# Redesigning a nanobody against a bacterial organic solvent tolerance-like protein

The target was a bacterial organic solvent tolerance-like N-terminal domain-containing protein.

Target sequence: MISWKLMFYKLLFLILFPLSAFAQEYEITSENIEINTDLNTISYENKVFFSSENIKFSADELKLNQNNDSFTAIGTPIKITFFDGSEFIEGEAEIIQIDSEKLVLSKNVSVIKSGNKINSEKMVVKLKKNDKS

Starting nanobody, numbered sequentially along the chain: QVQLVESGGGLVQPGGSLRLSCAASGSISSLGIMGWYRQAPGEQRESVASMNRNGDTTYADSVKGRFTISRDNAKNTVALQMNSLKPEDTAVYYCHALTLVGSDLYQYWGQGTQVTVSS

Computed backbone of the complex, before any changes:
């Protein structure tokens, strides 16, 4: 299993020494990785695990769009732990989308918050911006 | 363009069996997740069963032990073997797929096939 995360992170961070928002540091592992330089995307396939300070999940597939630093994942289901601003939440969904501003869970969403099970078709979690520091 | 085509629906007596099939056609890249939803009159569409490329499955509680999903990745087909059918299983059954292409999420639905379980 080959991880491109560390080298790519350092290069991207230095190149993007900029005015714009900086996403959380993250690590992604999977059985297969495909880089598409024409589309500026990285595809992670089979046994995908995503980990950052506030978000961890397992999925079947994940695509990273490097043009806007967004992630889209699908699973049967995705199992996720995330910080909602007050506590860590455990949950499931078939679709997860992440960008610098929000985490979106979609399709058959089920979470447990403070011992209570919450079911929905969509849940939006606003993320704290780290770029103001 | 991916199109999903269902077959195998029909009228069956309680306790009977049906096998639904769905084939993906058109521009066929590997589909990530394939499965089945159903919708009875006046109800919301609900997930019935799904399977990923590795063969991991998820079933609704109401169909566990009676329905079996299977998949042929080479043909991009999915099937639902429905045994011990009950009147409550009467619904339009939809083939469904999720896949990621480039940076985009694509969701596909079939047009549906009617399953009627009655005496």
């Amino acid at each position: 299993m080959i991880s491109w995360k560390l080298m790519f992170y350092k290069l991207l961070f230095l190149i993007l020494f900029p005015l714009s928002a900086f996403a959380q540091e993250y690590e992604i592992t999977s059985e297969n990785i495909e880089i598409n330089t024409d589309l500026n995307t990285i595809s992670y396939e089979n046994k995908v695990f995503f980990s950052s300070e506030n978000i961890k999940f397992s999925a079947d597939e994940l695509k990273l769009n490097q043009n806007n630093d967004s992630f889209t994942a699908i699973g049967t289901p995705i199992k996720i732990t995330f910080f909602d601003g007050s506590e860590f939440i455990e949950g499931e969904a078939e679709i997860i989308q992440i960008d610098s501003e929000k985490l979106v869970l979609s399709k058959n969403v089920s979470v447990i918050k403070s011992g209570n099970k919450i079911n929905s078709e969509k849940m939006v979690v606003k993320l704290k911006k780290n770029d103001k520091s | 363009q991916v199109q999903l085509v269902e077959s195998g629906g029909g009228l069956v007596q309680p306790g009977g069996s049906l096998r639904l099939s769905c084939a993906a056609s058109g521009s066929i890249s590997s589909l990530g997740i394939m499965g089945w939803y159903r919708q009875a009159p006046g109800e919301q569409r609900e997930s019935v069963a799904s399977m990923n490329r590795n063969g991991d499955t998820t079933y609704a509680d109401s169909v566990k032990g009676r329905f079996t999903i299977s998949r042929d990745n080479a043909k991009n087909t999915v099937a639902l073997q429905m045994n011990s059918l009950k009147p409550e299983d009467t619904a339009v059954y939809y083939c469904h797929a999720l896949t990621l292409v480039g940076s985009d999420l694509y969701q596909y639905w079939g047009q549906g096939t009617q399953v009627t379980v009655s005496s």

Every structure and binding effect here was predicted by computation, and none was measured.

## N52A

Let's begin in the binder's CDR2. With N52A in place, predicted binding stayed about level. The asparagine had hydrogen-bonded to target D60 and T76. Alanine gave up those bonds but still touched D60, while binder T58 picked up target P77. The bonds therefore seemed dispensable, and the starting design remained the template.

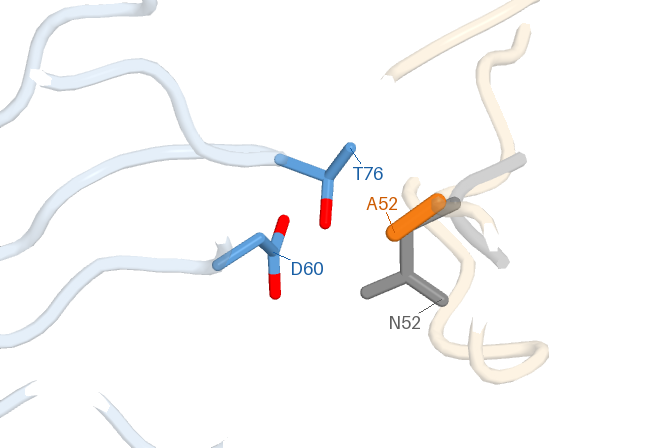
N52A beside target D60 and T76, with the old side chain in gray, the new one in orange and target residues in blue. The close-ups each come from a single predicted structure, whose polar contacts are dashed; the text counts only contacts that most of the models share.

## L98F

In the L98F variant, predicted recognition of the target was poorer. This CDR3 leucine had rested against target I95, and with phenylalanine the binder could not be placed reliably. Both residues are hydrophobic, so the trouble may have been the size and rigidity of the ring. Leucine stayed.

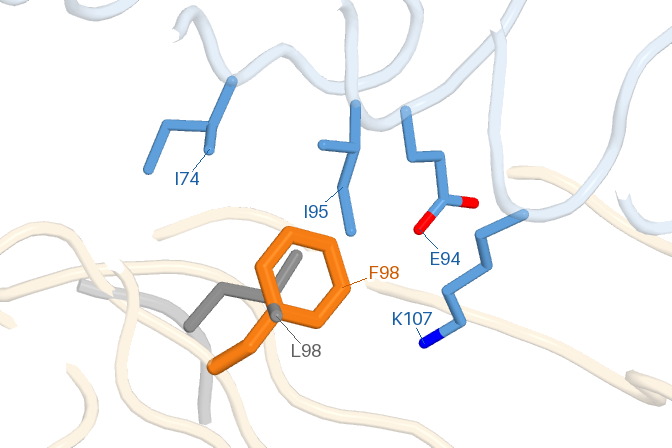
L98F with target I74, E94, I95 and K107.

## N52K

For the N52K variant, the computed affinity declined, and the change was dropped. You might expect lysine to pair with target D60, the asparagine's acidic partner, but no dependable complex emerged. Since alanine had been tolerated, lack of room seemed a likelier cause than lost hydrogen bonds.

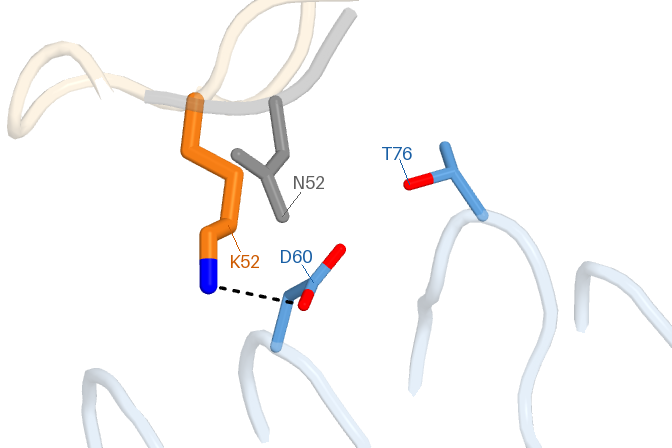
N52K near target D60 and T76.

## I33V/L98G

With I33V/L98G in place, modelled binding fell. Binder I33, in CDR1, had covered target I74, G75 and T76, while binder L98 had met target I95. Both changes removed hydrophobic surface, which plausibly weakened the fit, but the new arrangement was uncertain and neither could be blamed alone. The template stood.

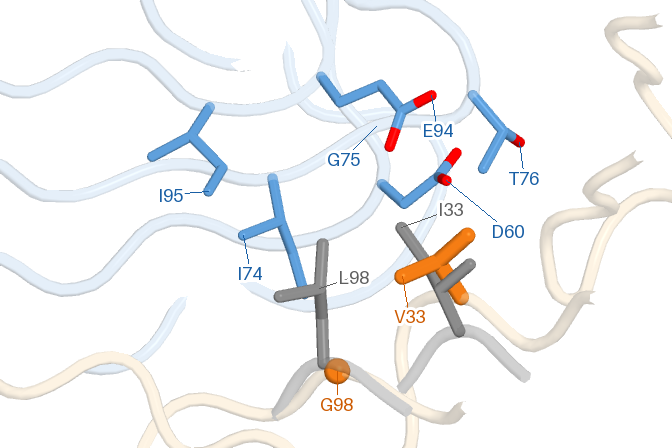
I33V/L98G with target D60, I74, G75, T76, E94 and I95.

## L100R

In the L100R variant, recognition was predicted to be poorer. Binder L100, in CDR3, had lain across target E61, L62, K63, T72 and I74. The variant had no well-defined binding mode, but a long, charged side chain probably suited this strand surface badly, with I74 hydrophobic and K63 already positive. Leucine was retained.

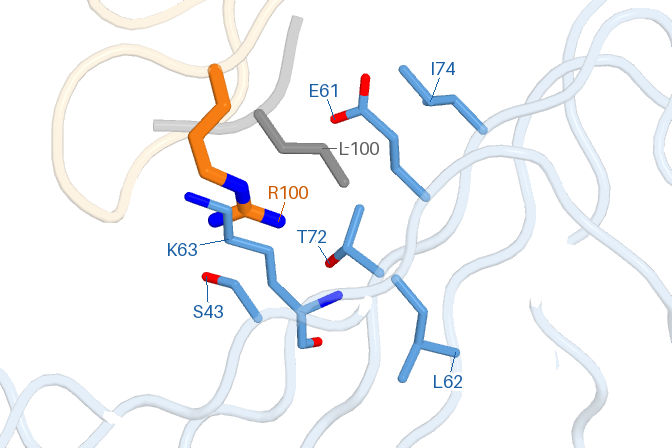
L100R, overlaid on the earlier design's pose, with target S43, E61, L62, K63, T72 and I74.

## L98I/S103A

For the L98I/S103A variant, the predicted affinity improved. Isoleucine at binder position 98 kept target I95 and also reached I74. Further along CDR3, alanine lost the serine's hydrogen bond to target N65 but stayed against that residue. Isoleucine branches closer to the backbone than leucine and may have fitted the hydrophobic patch better, although either change could have contributed. This variant became the template.

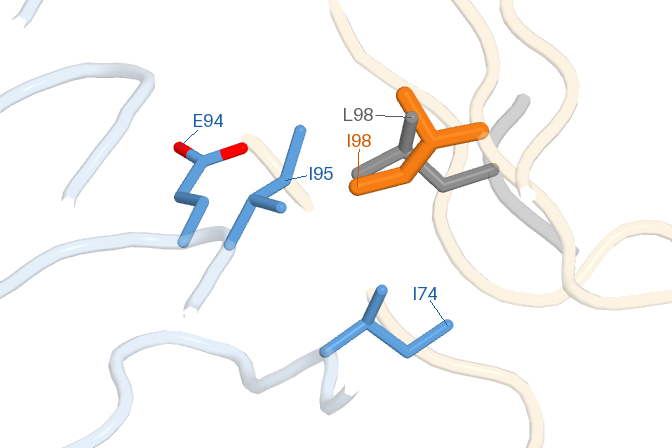
L98I with target I74, E94 and I95.

## L100R/Q107Y

With L100R/Q107Y in place, computed binding fell sharply. In the template, binder L100 had touched target E61, K63, T72 and I74, and binder Q107, also in CDR3, had hydrogen-bonded to target K107. The variant gave no trustworthy structure. Arginine had already been unfavorable alone, though on a different template, so the tyrosine's share was unclear. Neither was kept.

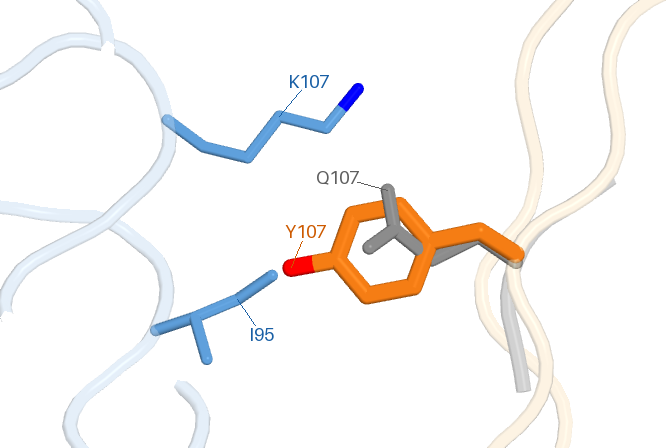
Q107Y, with the variant superimposed on the earlier design's pose, beside target I95 and K107.

## A103R

In the A103R variant, modelled recognition was poorer. Alanine had simply touched target N65. Arginine kept that contact, reached target T41 and hydrogen-bonded to the backbone of target L39, but binder H96 lost touch with target K107. Perhaps accommodating the longer side chain shifted CDR3, at a cost the local gains could not repay. Alanine stayed.

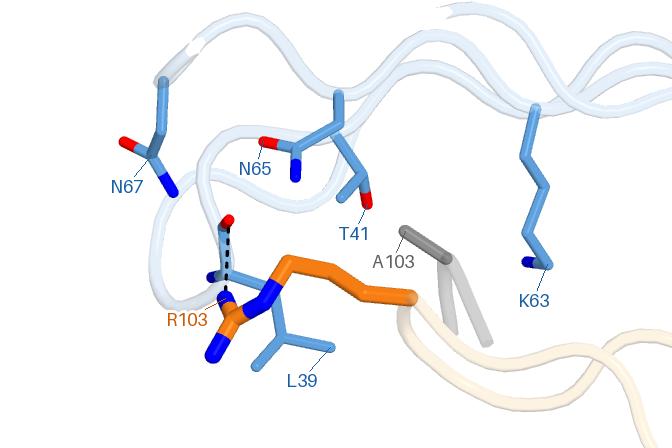
A103R with target L39, T41, K63, N65 and N67.

## N52R

For the N52R variant, the expected affinity declined steeply. Asparagine had sat against target D60 and hydrogen-bonded to it, whereas arginine left the binder without a convincing placement. As with lysine, a nearby opposite charge apparently could not make up for extra bulk. The template was unchanged.

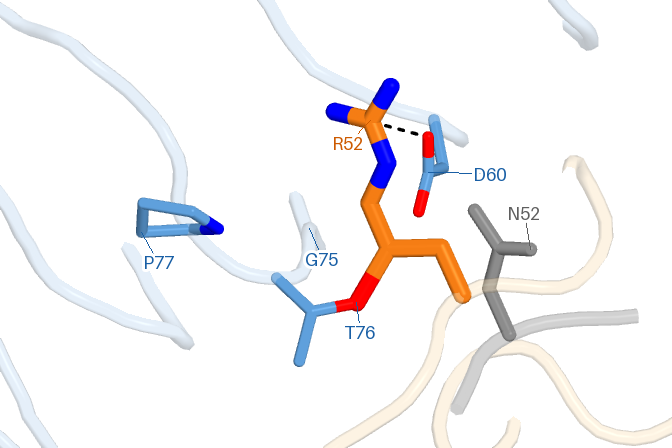
N52R with target D60, G75, T76 and P77.

## I33V

With I33V in place on its own, predicted binding fell. In this template the isoleucine had leaned on target I74 and G75. Valine touched target T76 instead, and the contact between binder H96 and target K107 disappeared. Isoleucine's extra carbon seemed to matter for reaching the hydrophobic I74, and the change was discarded.

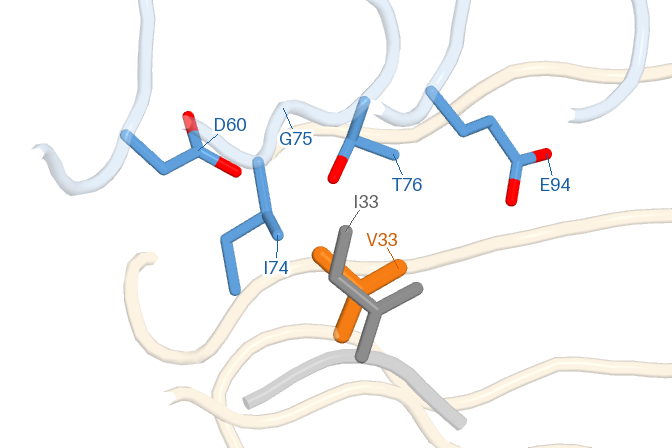
I33V among target D60, I74, G75, T76 and E94.

## T99G

In the T99G variant, predicted recognition was better. This CDR3 threonine had only grazed target I74, and glycine made no lasting contact at all. The gains came elsewhere: target K107 now met binder Y37 and I98 and hydrogen-bonded to binder S50, although I98 let go of target I74. Glycine's backbone freedom may have allowed the binder to settle around that lysine. T99G joined the template.

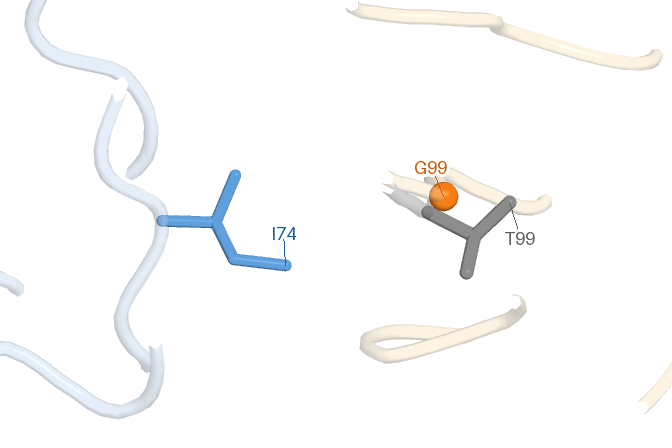
T99G next to target I74.

## L100Q/Q107F

For the L100Q/Q107F variant, the modelled affinity declined greatly. Binder L100 had still spanned target E61, K63, T72 and I74, while binder Q107 now just brushed target I95. The new contacts could not be determined with confidence. A polar glutamine may have been a poor substitute for leucine, as arginine was, but the phenylalanine could also have hurt. Both changes were dropped.

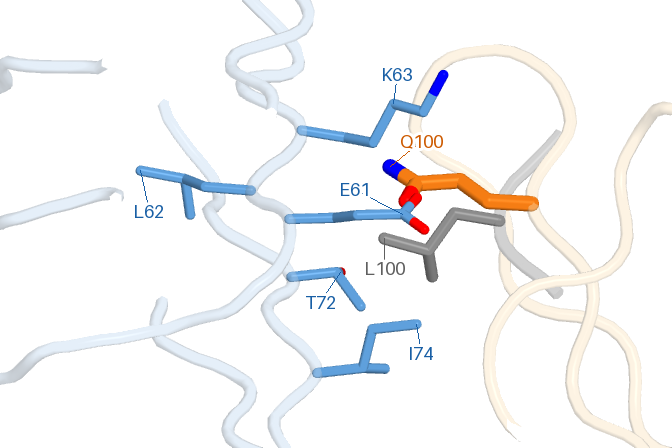
L100Q, with the variant laid over the earlier design's pose, beside target E61, L62, K63, T72 and I74.

## Q107I

With Q107I in place, computed binding fell. Isoleucine lay against target I95 and K107, where glutamine had hardly engaged. Binder I33 also reached target T76, and binder N54 and T58 hydrogen-bonded to target N46 and the T76 backbone, respectively.

But consider the losses. Binder Y37 left target K107, and the hydrogen bonds from binder S47 to target N108 and from binder S50 to target K107 vanished. That network was apparently worth more than its replacements, and glutamine stayed.

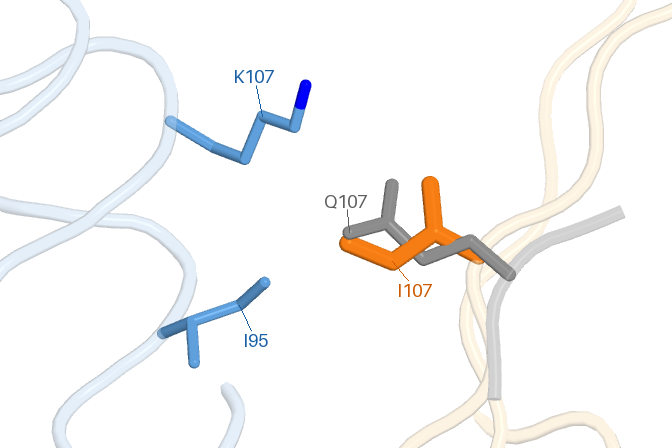
Q107I with target I95 and K107.

## G32N

In the G32N variant, recognition was predicted to be poorer. The CDR1 glycine had skimmed target E61 and I74, whereas asparagine hydrogen-bonded to the first and rested on the second. Target K107 gained a hydrogen bond with binder Y37 but lost its bond with binder S50, and binder N52 parted from target T76. This mixed exchange did not clearly explain the decline. Glycine was retained.

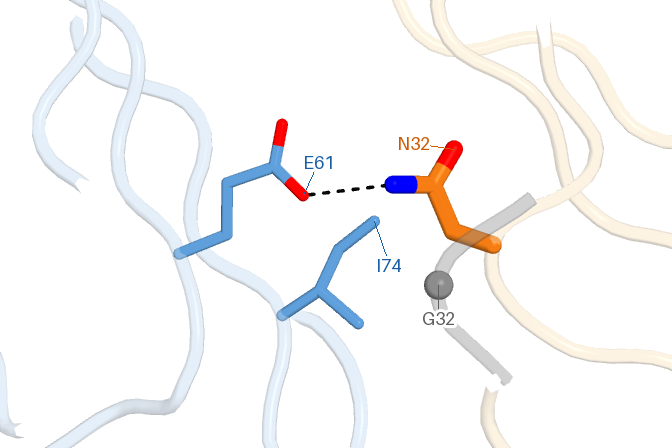
G32N beside target E61 and I74.

## T58I

For the T58I variant, the predicted affinity improved greatly. This CDR2 threonine had touched only target T76, while isoleucine extended to P77 and E94 as well. Binder framework residues Y37 and S47 gained hydrogen bonds to target K107, and binder D56 came against target T76. A larger nonpolar side chain probably matched the proline-containing loop better and steadied the neighboring contacts. T58I was carried into the template.

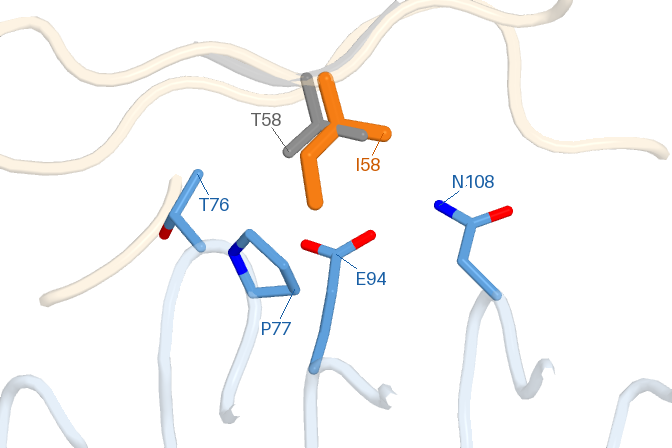
T58I with target T76, P77, E94 and N108.

## G32R

With G32R in place, modelled binding stayed roughly level. Where glycine had made only glancing contact, arginine lay along target E61 and I74 and formed a salt bridge with E61, but it also approached the positive target K63. Elsewhere, binder Y37 reached target E121, binder N52 hydrogen-bonded to target T76, and binder D56 no longer sat near the like-charged target D60. Binder I33, however, lost target I74. Gains and costs seemed to cancel, and the template stood.

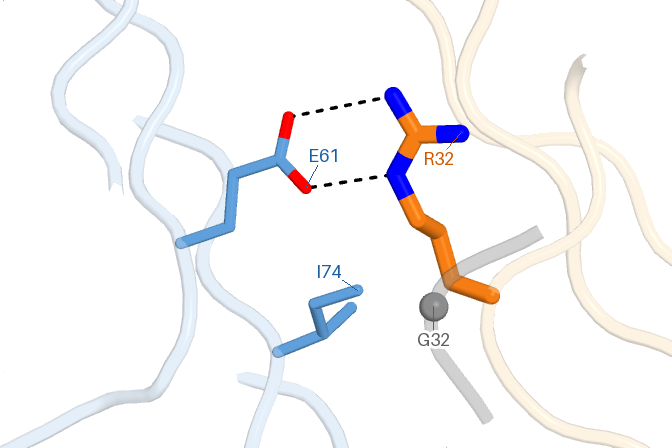
G32R beside target E61 and I74.

## N52I

In the N52I variant, predicted recognition was far poorer. Asparagine had hydrogen-bonded to target D60 and touched T76, and isoleucine yielded no reliable complex. Taken with alanine, lysine and arginine, this suggested a tight site that disfavored long or bulky side chains, charged or not. Asparagine stayed.

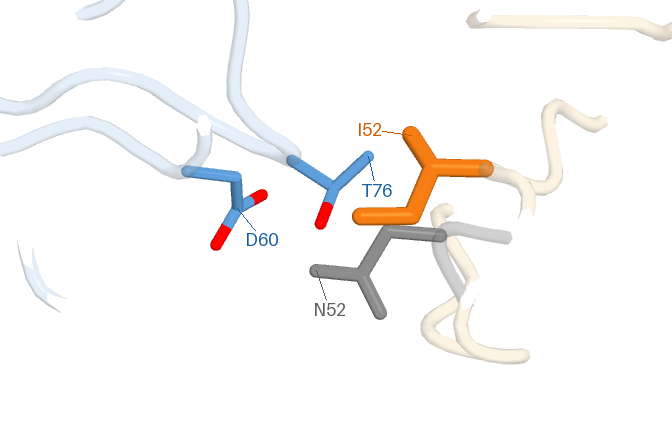
N52I near target D60 and T76.

## N54G

For the N54G variant, the computed affinity held about steady. This CDR2 asparagine had been in only marginal contact with target N46, and glycine had no consistent partner, so there was probably little to lose. The change was not adopted.

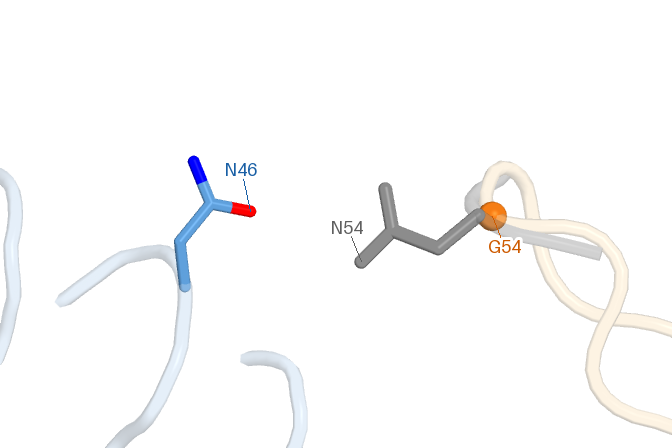
N54G next to target N46.

## T58I/L98I/T99G/S103A

The best design overall carried T58I/L98I/T99G/S103A. It was predicted to bind far better than the starting nanobody, with a confidently modelled interface.

Final sequence: QVQLVESGGGLVQPGGSLRLSCAASGSISSLGIMGWYRQAPGEQRESVASMNRNGDTIYADSVKGRFTISRDNAKNTVALQMNSLKPEDTAVYYCHAIGLVGADLYQYWGQGTQVTVSS

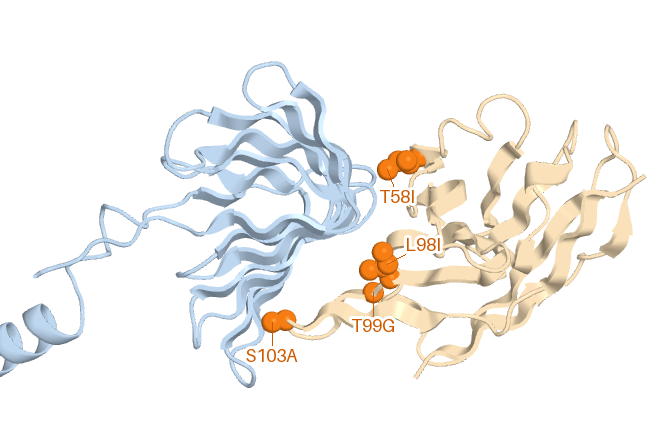
The whole final complex, with the target in pale blue, the binder in pale orange and the side chains that differ from the start as orange spheres.

So what did this target want from a binder? The predictions favored aliphatic side chains at the main packing sites: binder I33 on target I74 and G75, binder I58 on target T76, P77 and E94, and binder L100 across target E61, K63, T72 and I74. Binder I98 and L105 both met target I95. They also favored small CDR3 residues, with glycine at 99 and alanine over arginine at 103, though L98I and S103A were never separated.

Polar contacts completed the modelled interface. Binder Y37, S47 and S50 hydrogen-bonded to target K107, with binder H96 and I98 alongside. Binder N52 hydrogen-bonded to target D60, and binder R53 formed a salt bridge with target E61 that no variant tested directly.

The predictions argued against bulk at binder position 52, phenylalanine at 98, arginine at 100, a shorter side chain at 33, asparagine at 32 and isoleucine at 107. They also favored preserving the contacts around target K107, because new local interactions repeatedly failed to help when part of that network was lost.